# Recognition of a bacterial antidote protein by an antibody Fv

The starting design is an antibody Fv modelled against a putative plasmid maintenance system antidote protein from bacteria. Every structure and binding effect described here comes from computational prediction rather than measurement.

Target: MTSKSRNTTTKSTQRRPKLAPVHPGEILKETLDDFGLSMNRLAQEIRVPANRISAIVAGQRAITGETALRLGRYFGTTPAYWMNMQARYDLETARDEWEFRIESEIRPRSAA

Starting design: VH: QITLKESGPTLVKPTQTLTLTCTFSGFRPDYVLQILSWIRQPPGKALEWLASITLFGMKSYNPSLKSRLTVTKDTSKNQVVLTMTNMDPVDTATYYCARIRKLVFAYWGQGTLVTVSS VL: DIQMTQSPSSLSTSVGDRVTITCRASQDISKRLAWYQQKPGKAPKLLIYDATTLQSGVASRFSGSGSGTDFTFTISSLQPEDVATYFCQQYYSSSRTFGQGTKLEIK

In silico complex, binder last:
């Protein structure tokens, strides 16, 4: 998926497949569906405001460490599972916006 | 497209341990709470749920069979494995792998017939 | 365990007829009930979930009704390809249980 030759200034007609970054809220929505839980019910079960869950599911709010701890406890995952998805989303989003500029502006440090 | 395929022996002797493998594809690789289940059906009889597992490794078992069942995952091979000890002729059945969506068994493998006889 | 009892156990009727199958739960399961079709030699196919909601891609002649303990599955006009065994299944409990099935045949 990653391309080091991408150009941020061009509207490419290249047919290379590109997967949009997956917000962890999409995974949370699928989890709610698979377990038959509403967003309100999850918010009650993990003791958070309902609007926190809806904002995460909508992709408008990040999963923080506190939320990851609550989700991990409730669903039986590690908290890191949720945090790693958030970190991956953040990195991929930043890569899509900045990678070509960063590669053009910053020369890698020589190891030797 | 989600696919599920059961594999394993088709003939097992009484008292032996059955090991069945479900190979899956089309699942989201980073969604570890996807649920796979084992269900069996003796010839001409009702379906019976055996066990479920999330791809993270959270498990549940039919209480009447729990002492004989183990379900595990091998995410490197996209596989879920069922082990059932002390097989008996009454355990002769078609064994299915299925995926749960919205609490129901939405996707099924083709099943594999396991016959338990001497 | 929640026991699911189907009626009838078998049914023989003509193409074009209305078919009705009932399923009774041993306790209130709300609308947490699914109906499956199973053709000979094949895996079950989900037809209806939440007692009344038709699964995507399923013909509109299939329908479901009921809540609580009594549920009904209906084929409005039987077609030759509907020869199969039909099962109800509760998912109110995580220990999911199935009805014994109704074998449907055409005269």
């Amino acid at each position: 998926m990653t391309s080091k030759s991408r150009n941020t200034t061009t509207k490419s007609t290249q047919r290379r497949p590109k997967l949009a970054p997956v917000h962890p809220g999409e995974i949370l929505k699928e989890t709610l569906d698979d377990f038959g839980l509403s967003m309100n019910r999850l918010a009650q079960e993990i003791r958070v405001p309902a609007n926190r869950i809806s904002a995460i599911v909508a992709g408008q709010r990040a999963i923080t460490g506190e939320t990851a701890l609550r989700l991990g406890r409730y669903f039986g995952t590690t908290p890191a599972y949720w945090m790693n998805m958030q970190a991956r989303y953040d990195l991929e989003t930043a890569r899509d916006e900045w990678e070509f500029r960063i590669e053009s502006e910053i020369r890698p440090r020589s190891a030797a | 497209q989600i696919t599920l395929k059961e594999s394993g022996p088709t003939l097992v002797k009484p008292t032996q341990t059955l090991t069945l493998t479900c190979t899956f594809s089309g699942f989201r690789p980073d969604y570890v709470l996807q649920i796979l289940s084992w269900i069996r059906q003796p010839p001409g009889k009702a379906l019976e749920w055996l066990a479920s597992i999330t791809l993270f490794g959270m498990k549940s078992y039919n209480p009447s069979l729990k002492s004989r069942l183990t379900v595990t995952k091998d995410t490197s091979k996209n596989q879920v494995v069922l082990t059932m000890t002390n097989m008996d002729p009454v355990d002769t059945a078609t064994y299915y792998c299925a995926r749960i969506r919205k609490l129901v068994f939405a996707y099924w493998g083709q099943g594999t017939l396991v016959t338990v006889s001497s | 365990d929640i026991q699911m009892t189907q009626s009838p156990s078998s049914l023989s009727t003509s193409v074009g007829d209305r078919v009705t199958i009932t399923c009774r739960a041993s306790q209130d399961i709300s609308k947490r009930l699914a109906w499956y079709q199973q053709k000979p030699g094949k895996a079950p196919k989900l037809l209806i979930y939440d007692a009344t909601t038709l699964q995507s891609g399923v013909a509109s002649r299939f329908s479901g009704s009921g809540s609580g303990t009594d549920f009904t599955f209906t084929i409005s006009s039987l077609q030759p390809e509907d020869v199969a065994t039909y099962f109800c299944q509760q998912y109110y409990s995580s220990s999911r249980t199935f009805g014994q099935g109704t074998k449907l045949e055409i005269k």

Residues are numbered sequentially along each chain, with antibody residues marked heavy or light.

The heavy chain supplies the contacts, covering a patch of target helices and loops. One part of this patch is acidic: heavy R28 pairs with target E26 and E30, while heavy Y31, R99 and R101 converge on target D34. The other is largely nonpolar: heavy L33, I35 and L103 surround target F35, heavy V32 meets target Y81, and heavy F56 and M58 cover target G76. This design is the first lead, and each round modifies the current lead and is compared with it.

## Round 1: Heavy L103A

Heavy L103A, in CDR-H3, is predicted to diminish binding sharply. Leucine rests against target F35 and G36, and a lone methyl group probably cannot cover that surface. The variant has no reliable pose, and leucine stays.

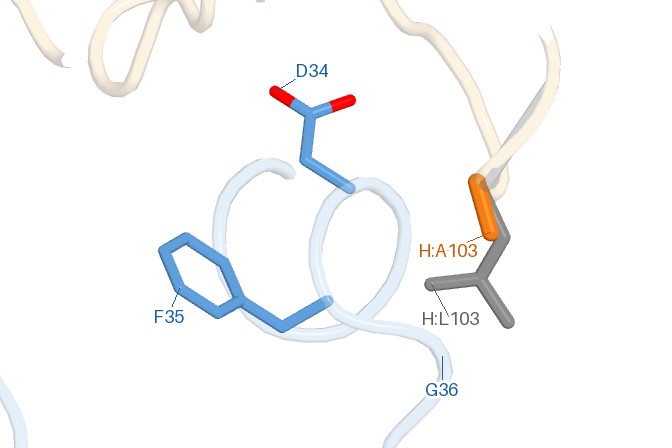
Heavy L103A is overlaid on the lead's pose near target D34, F35 and G36, with the old side chain gray, the new one orange and target residues blue. Throughout, dashed lines are the polar contacts of just the one model drawn; some don't hold up in repeat predictions, and the text doesn't count them.

## Round 2: Heavy R28Q

With heavy R28Q, in CDR-H1, predicted binding is weaker. Arginine forms salt bridges with target E26 and E30 and lies against target I27. The variant cannot be placed with confidence, but losing a positive charge beside these glutamates is a plausible cost. The lead keeps arginine.

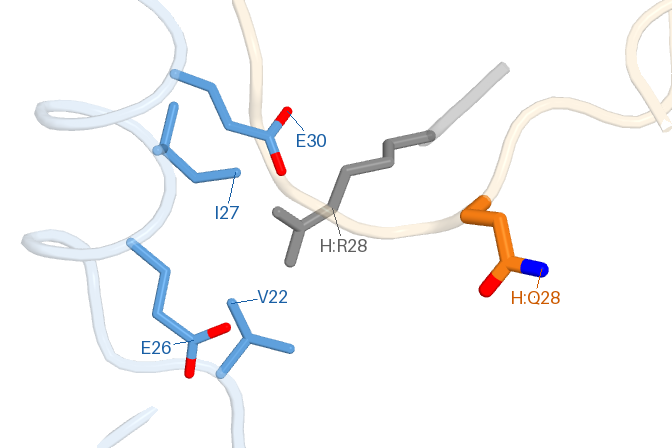
Heavy R28Q is laid onto the lead's pose beside target E26, I27 and E30.

## Round 3: Heavy I35M

The predicted effect of heavy I35M, in CDR-H1, is strongly negative. Isoleucine touches the ring of target F35, whereas the methionine variant finds no dependable orientation. Both side chains are hydrophobic, which suggests that the compact, branched shape matters. The change is dropped.

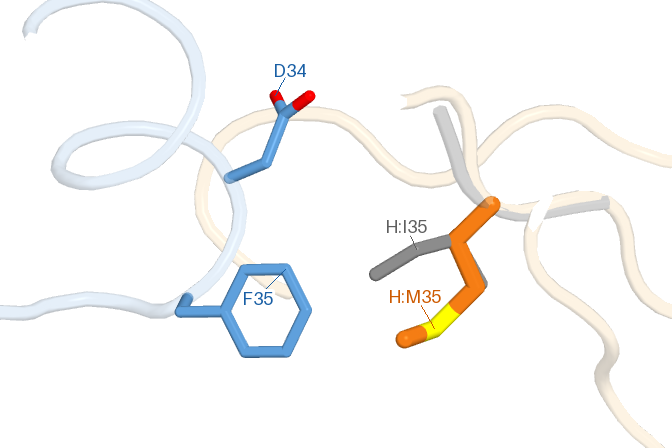
Heavy I35M is superimposed on the lead's pose near target D34 and F35.

## Round 4: Heavy L33Q and R99N

Combining heavy L33Q in CDR-H1 with heavy R99N in CDR-H3 greatly reduces predicted binding. The leucine nestles among target T31, F35, F75 and T77, and the arginine pairs with target D34. The changes put an amide in a mostly nonpolar site and remove a complementary charge. Either could account for the result, and the new pose is uncertain. Neither is kept.

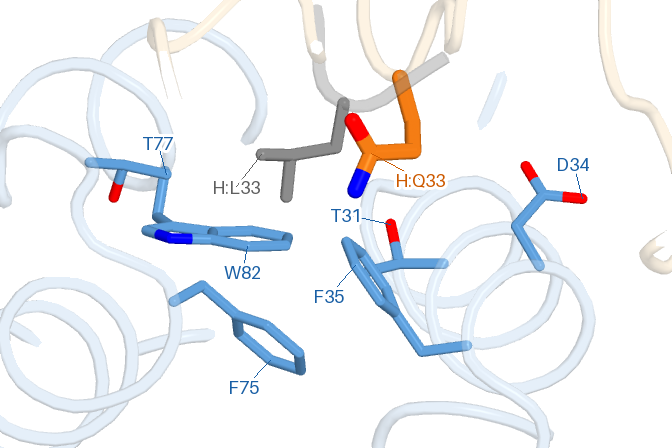
Heavy L33Q is shown among target T31, F35, F75, T77 and W82.

## Round 5: Heavy L103N

The heavy L103N variant is predicted to bind far worse. Asparagine is near leucine in size, but its polar amide is probably a poor partner for target F35 and G36, and no trustworthy pose emerges. Together with alanine, it suggests a need for both bulk and nonpolar character. The lead stands.

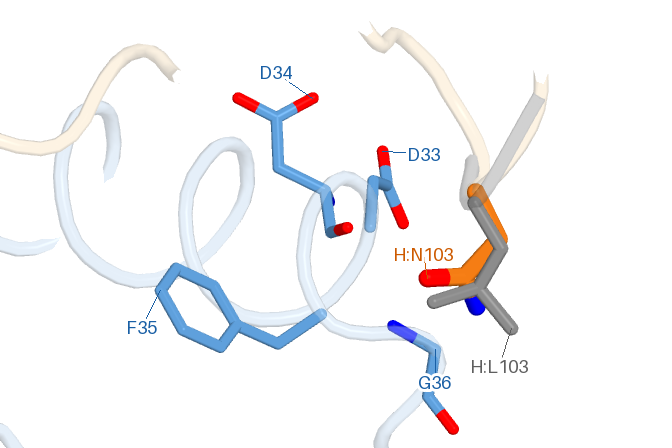
Heavy L103N is overlaid on the lead's pose beside target D33, D34, F35 and G36.

## Round 6: Heavy Y31R and M58N

Predicted binding is much weaker with heavy Y31R in CDR-H1 plus heavy M58N in CDR-H2. Tyrosine lies along target I27, E30 and T31, hydrogen bonding to target D34 and the E30 backbone, while methionine covers target G76. Arginine might seem suited to acidic neighbours, but the pair gives up a ring and a nonpolar side chain. The variant's placement is unresolved, and the two effects cannot be separated. Both changes are discarded.

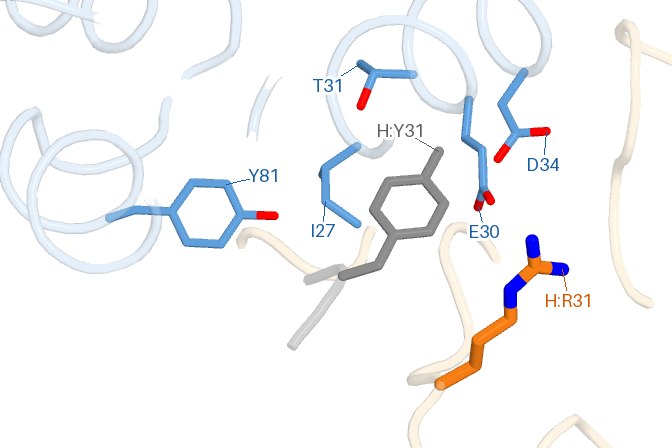
Heavy Y31R is laid onto the lead's pose near target I27, E30, T31 and D34.

## Round 7: Heavy R28L and Y31R

Heavy R28L together with heavy Y31R is predicted to diminish binding. Leucine cannot form the salt bridges to target E26 and E30, and the tyrosine ring is again removed. Moving the positive charge along the loop apparently fails to compensate, although the new contacts cannot be read reliably. The current lead remains.

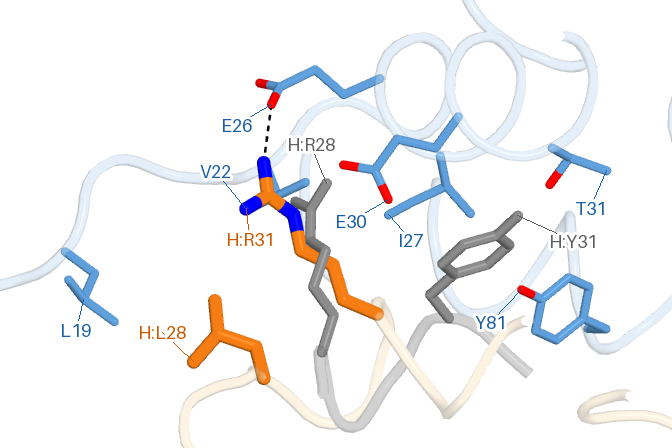
Heavy R28L and Y31R appear with target E26, I27, E30, T31 and Y81.

## Round 8: Heavy F56L and L103Y

Heavy F56L in CDR-H2 and heavy L103Y in CDR-H3 have a negative predicted effect. In the lead, heavy F56 lies over target G76 and T77, and heavy L103 over target F35 and G36. Removing a flat ring at the first site or adding one at the second could spoil the fit, but the uncertain pose does not say which. Neither is carried forward.

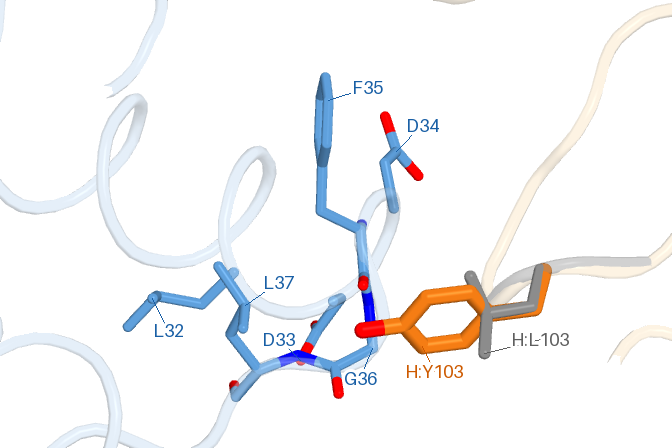
Heavy L103Y is superimposed on the lead's pose near target D34, F35, G36 and L37.

## Round 9: Heavy V32P

Predicted binding is reduced by heavy V32P, in CDR-H1. Valine touches target Y81 and hydrogen bonds to it through the backbone. Proline lacks an amide hydrogen and restricts the loop, so it may disturb this arrangement. The variant does not dock convincingly and is set aside.

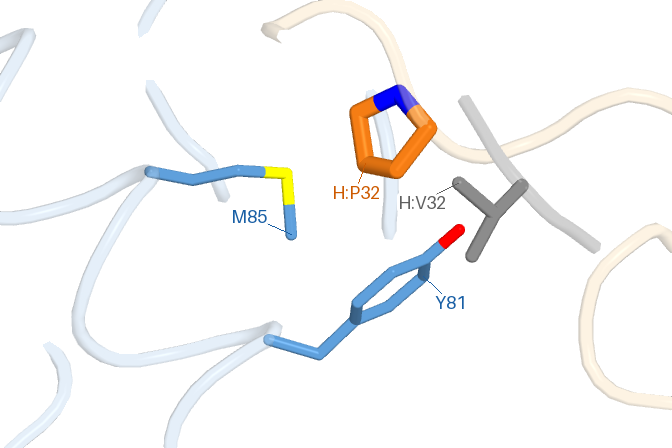
Heavy V32P is shown beside target Y81 and M85.

## Round 10: Heavy D30F and S60W

Heavy D30F in CDR-H1 with heavy S60W in CDR-H2 is predicted to boost binding. Phenylalanine trades aspartate's salt bridge with target R88 for packing against the same residue, and the backbone hydrogen bond to target Y81 survives. Tryptophan reaches target F35, where serine had no steady partner. The added aromatic surface may outweigh the lost charge pair, though neither change can be credited alone. Both enter the current lead.

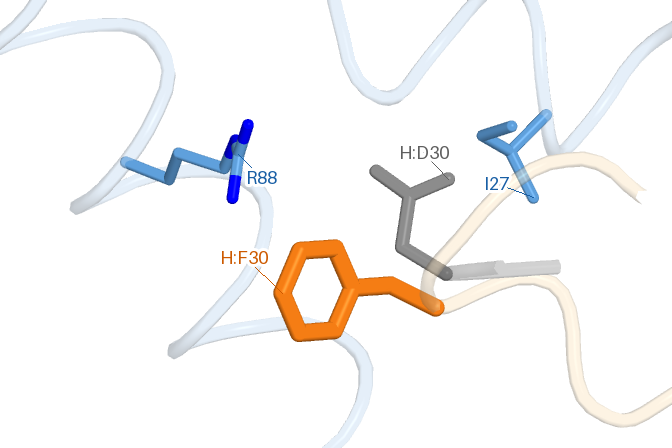
Heavy D30F appears with target I27 and R88.

## Round 11: Heavy V32L

With heavy V32L, predicted binding is improved. Leucine preserves both the packing and the backbone hydrogen bond with target Y81. Nearby, heavy L33 now reaches target W82 and heavy F56 reaches target Y81. Unlike proline, leucine adds bulk while leaving the backbone free, which may let this hydrophobic cluster settle more closely. The variant becomes the current lead.

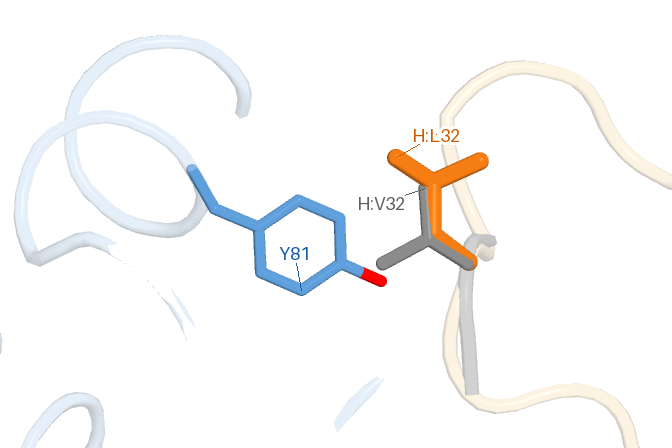
Heavy V32L is shown against target Y81.

## Round 12: Heavy I35F

Heavy I35F is predicted to diminish binding severely. An aromatic partner for target F35 looks reasonable, yet isoleucine's contact gives way to a poorly defined complex. As with methionine, the likely reason is a space that suits only a compact side chain. Isoleucine stays.

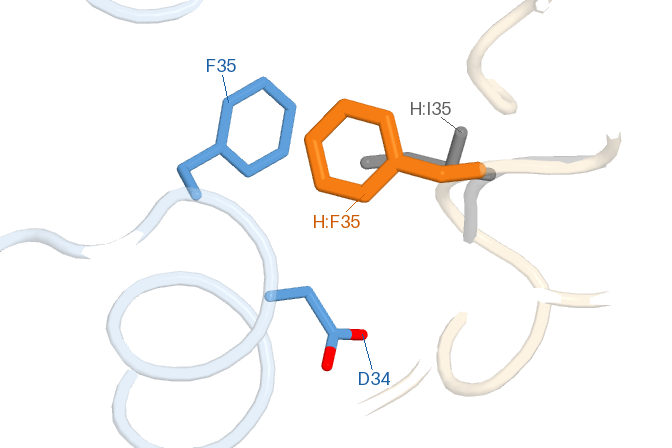
Heavy I35F is overlaid on the lead's pose beside target D34 and F35.

## Round 13: Heavy R101K

Predicted binding is essentially unchanged by heavy R101K, in CDR-H3. The salt bridge moves from target D34 to target E30. Heavy F30 gains contact with target Y81 and N84, and heavy L33 with target Y81. Meanwhile, heavy R28 loses target E26, and heavy Y31 loses target I27 and the E30 backbone. These shifts appear to cancel, and the lead retains arginine.

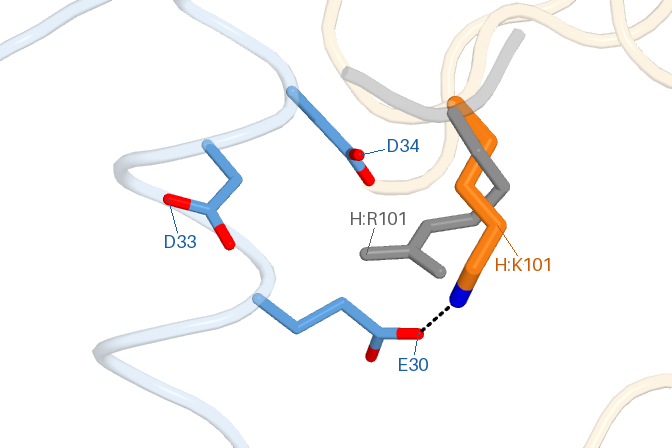
Heavy R101K appears with target E30, D33 and D34.

## Round 14: Heavy Y31N

The heavy Y31N variant is predicted to bind better. Asparagine still touches target I27 and hydrogen bonds to target E30, giving up tyrosine's bonds to target D34 and the helix backbone. Heavy L33 gains contact with target Y81 and heavy W60 meets target F35 again, while heavy F30 loses its backbone bond to target Y81. A smaller polar residue may let its neighbours seat better, though the contacts alone do not settle the reason. This is now the current lead.

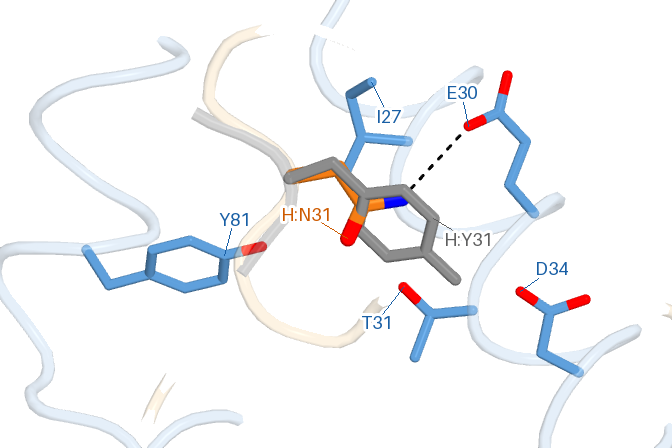
Heavy Y31N is shown among target I27, E30, T31, D34 and Y81.

## Round 15: Heavy N31I

Heavy N31I makes predicted binding far weaker. The isoleucine side chain cannot hydrogen bond to target E30 and finds no lasting contact. Heavy R28 loses target I27 and heavy L32 its backbone bond to target Y81, although heavy F30 gains contacts with target Y81 and M85. The position seems to favor a neutral hydrogen bonding group, as in asparagine or tyrosine. Asparagine is retained.

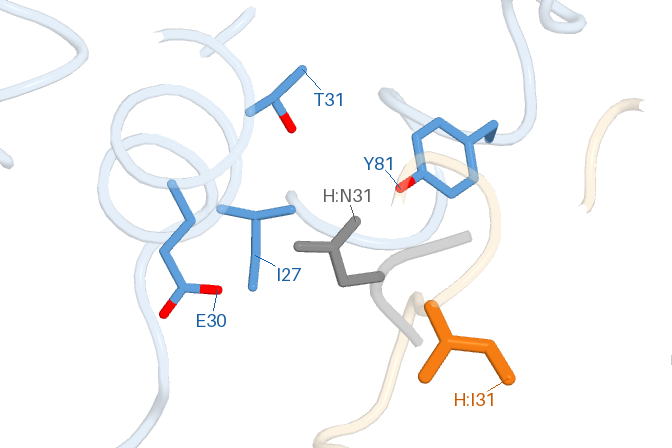
Heavy N31I appears with target I27, E30, T31 and Y81.

## The final design

The best design is the lead from round 14, carrying heavy D30F, Y31N, V32L and S60W. It is predicted to bind far better than the start, with moderate confidence in the modelled interface.

Final design: VH: QITLKESGPTLVKPTQTLTLTCTFSGFRPFNLLQILSWIRQPPGKALEWLASITLFGMKWYNPSLKSRLTVTKDTSKNQVVLTMTNMDPVDTATYYCARIRKLVFAYWGQGTLVTVSS VL: DIQMTQSPSSLSTSVGDRVTITCRASQDISKRLAWYQQKPGKAPKLLIYDATTLQSGVASRFSGSGSGTDFTFTISSLQPEDVATYFCQQYYSSSRTFGQGTKLEIK

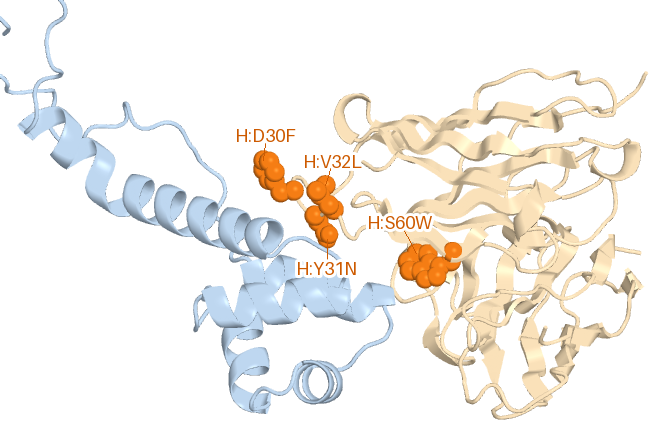
The final complex shows the target in pale blue and the antibody in pale orange, with side chains that differ from the start as orange spheres.

## What this target wants from a binder

The predictions favor closely fitted hydrophobic side chains around target F35 and Y81. At target F35, this means compact isoleucine at heavy 35 and leucine at heavy 103. At target Y81, it means leucine at heavy 32, supported by heavy L33 and F56, which were changed only in combinations. Aromatic residues at heavy 30 and 60 are favored as a pair.

Along the acidic helix, the predictions favor arginine at heavy 28, either arginine or lysine at heavy 101, and a small, neutral hydrogen bonding residue, asparagine, at heavy 31.

They argue against longer or aromatic side chains at heavy 35, small or polar ones at heavy 103, proline at heavy 32, isoleucine at heavy 31 and loss of charge at heavy 28. Extra hydrophobic surface is predicted to help only where its shape suits the site.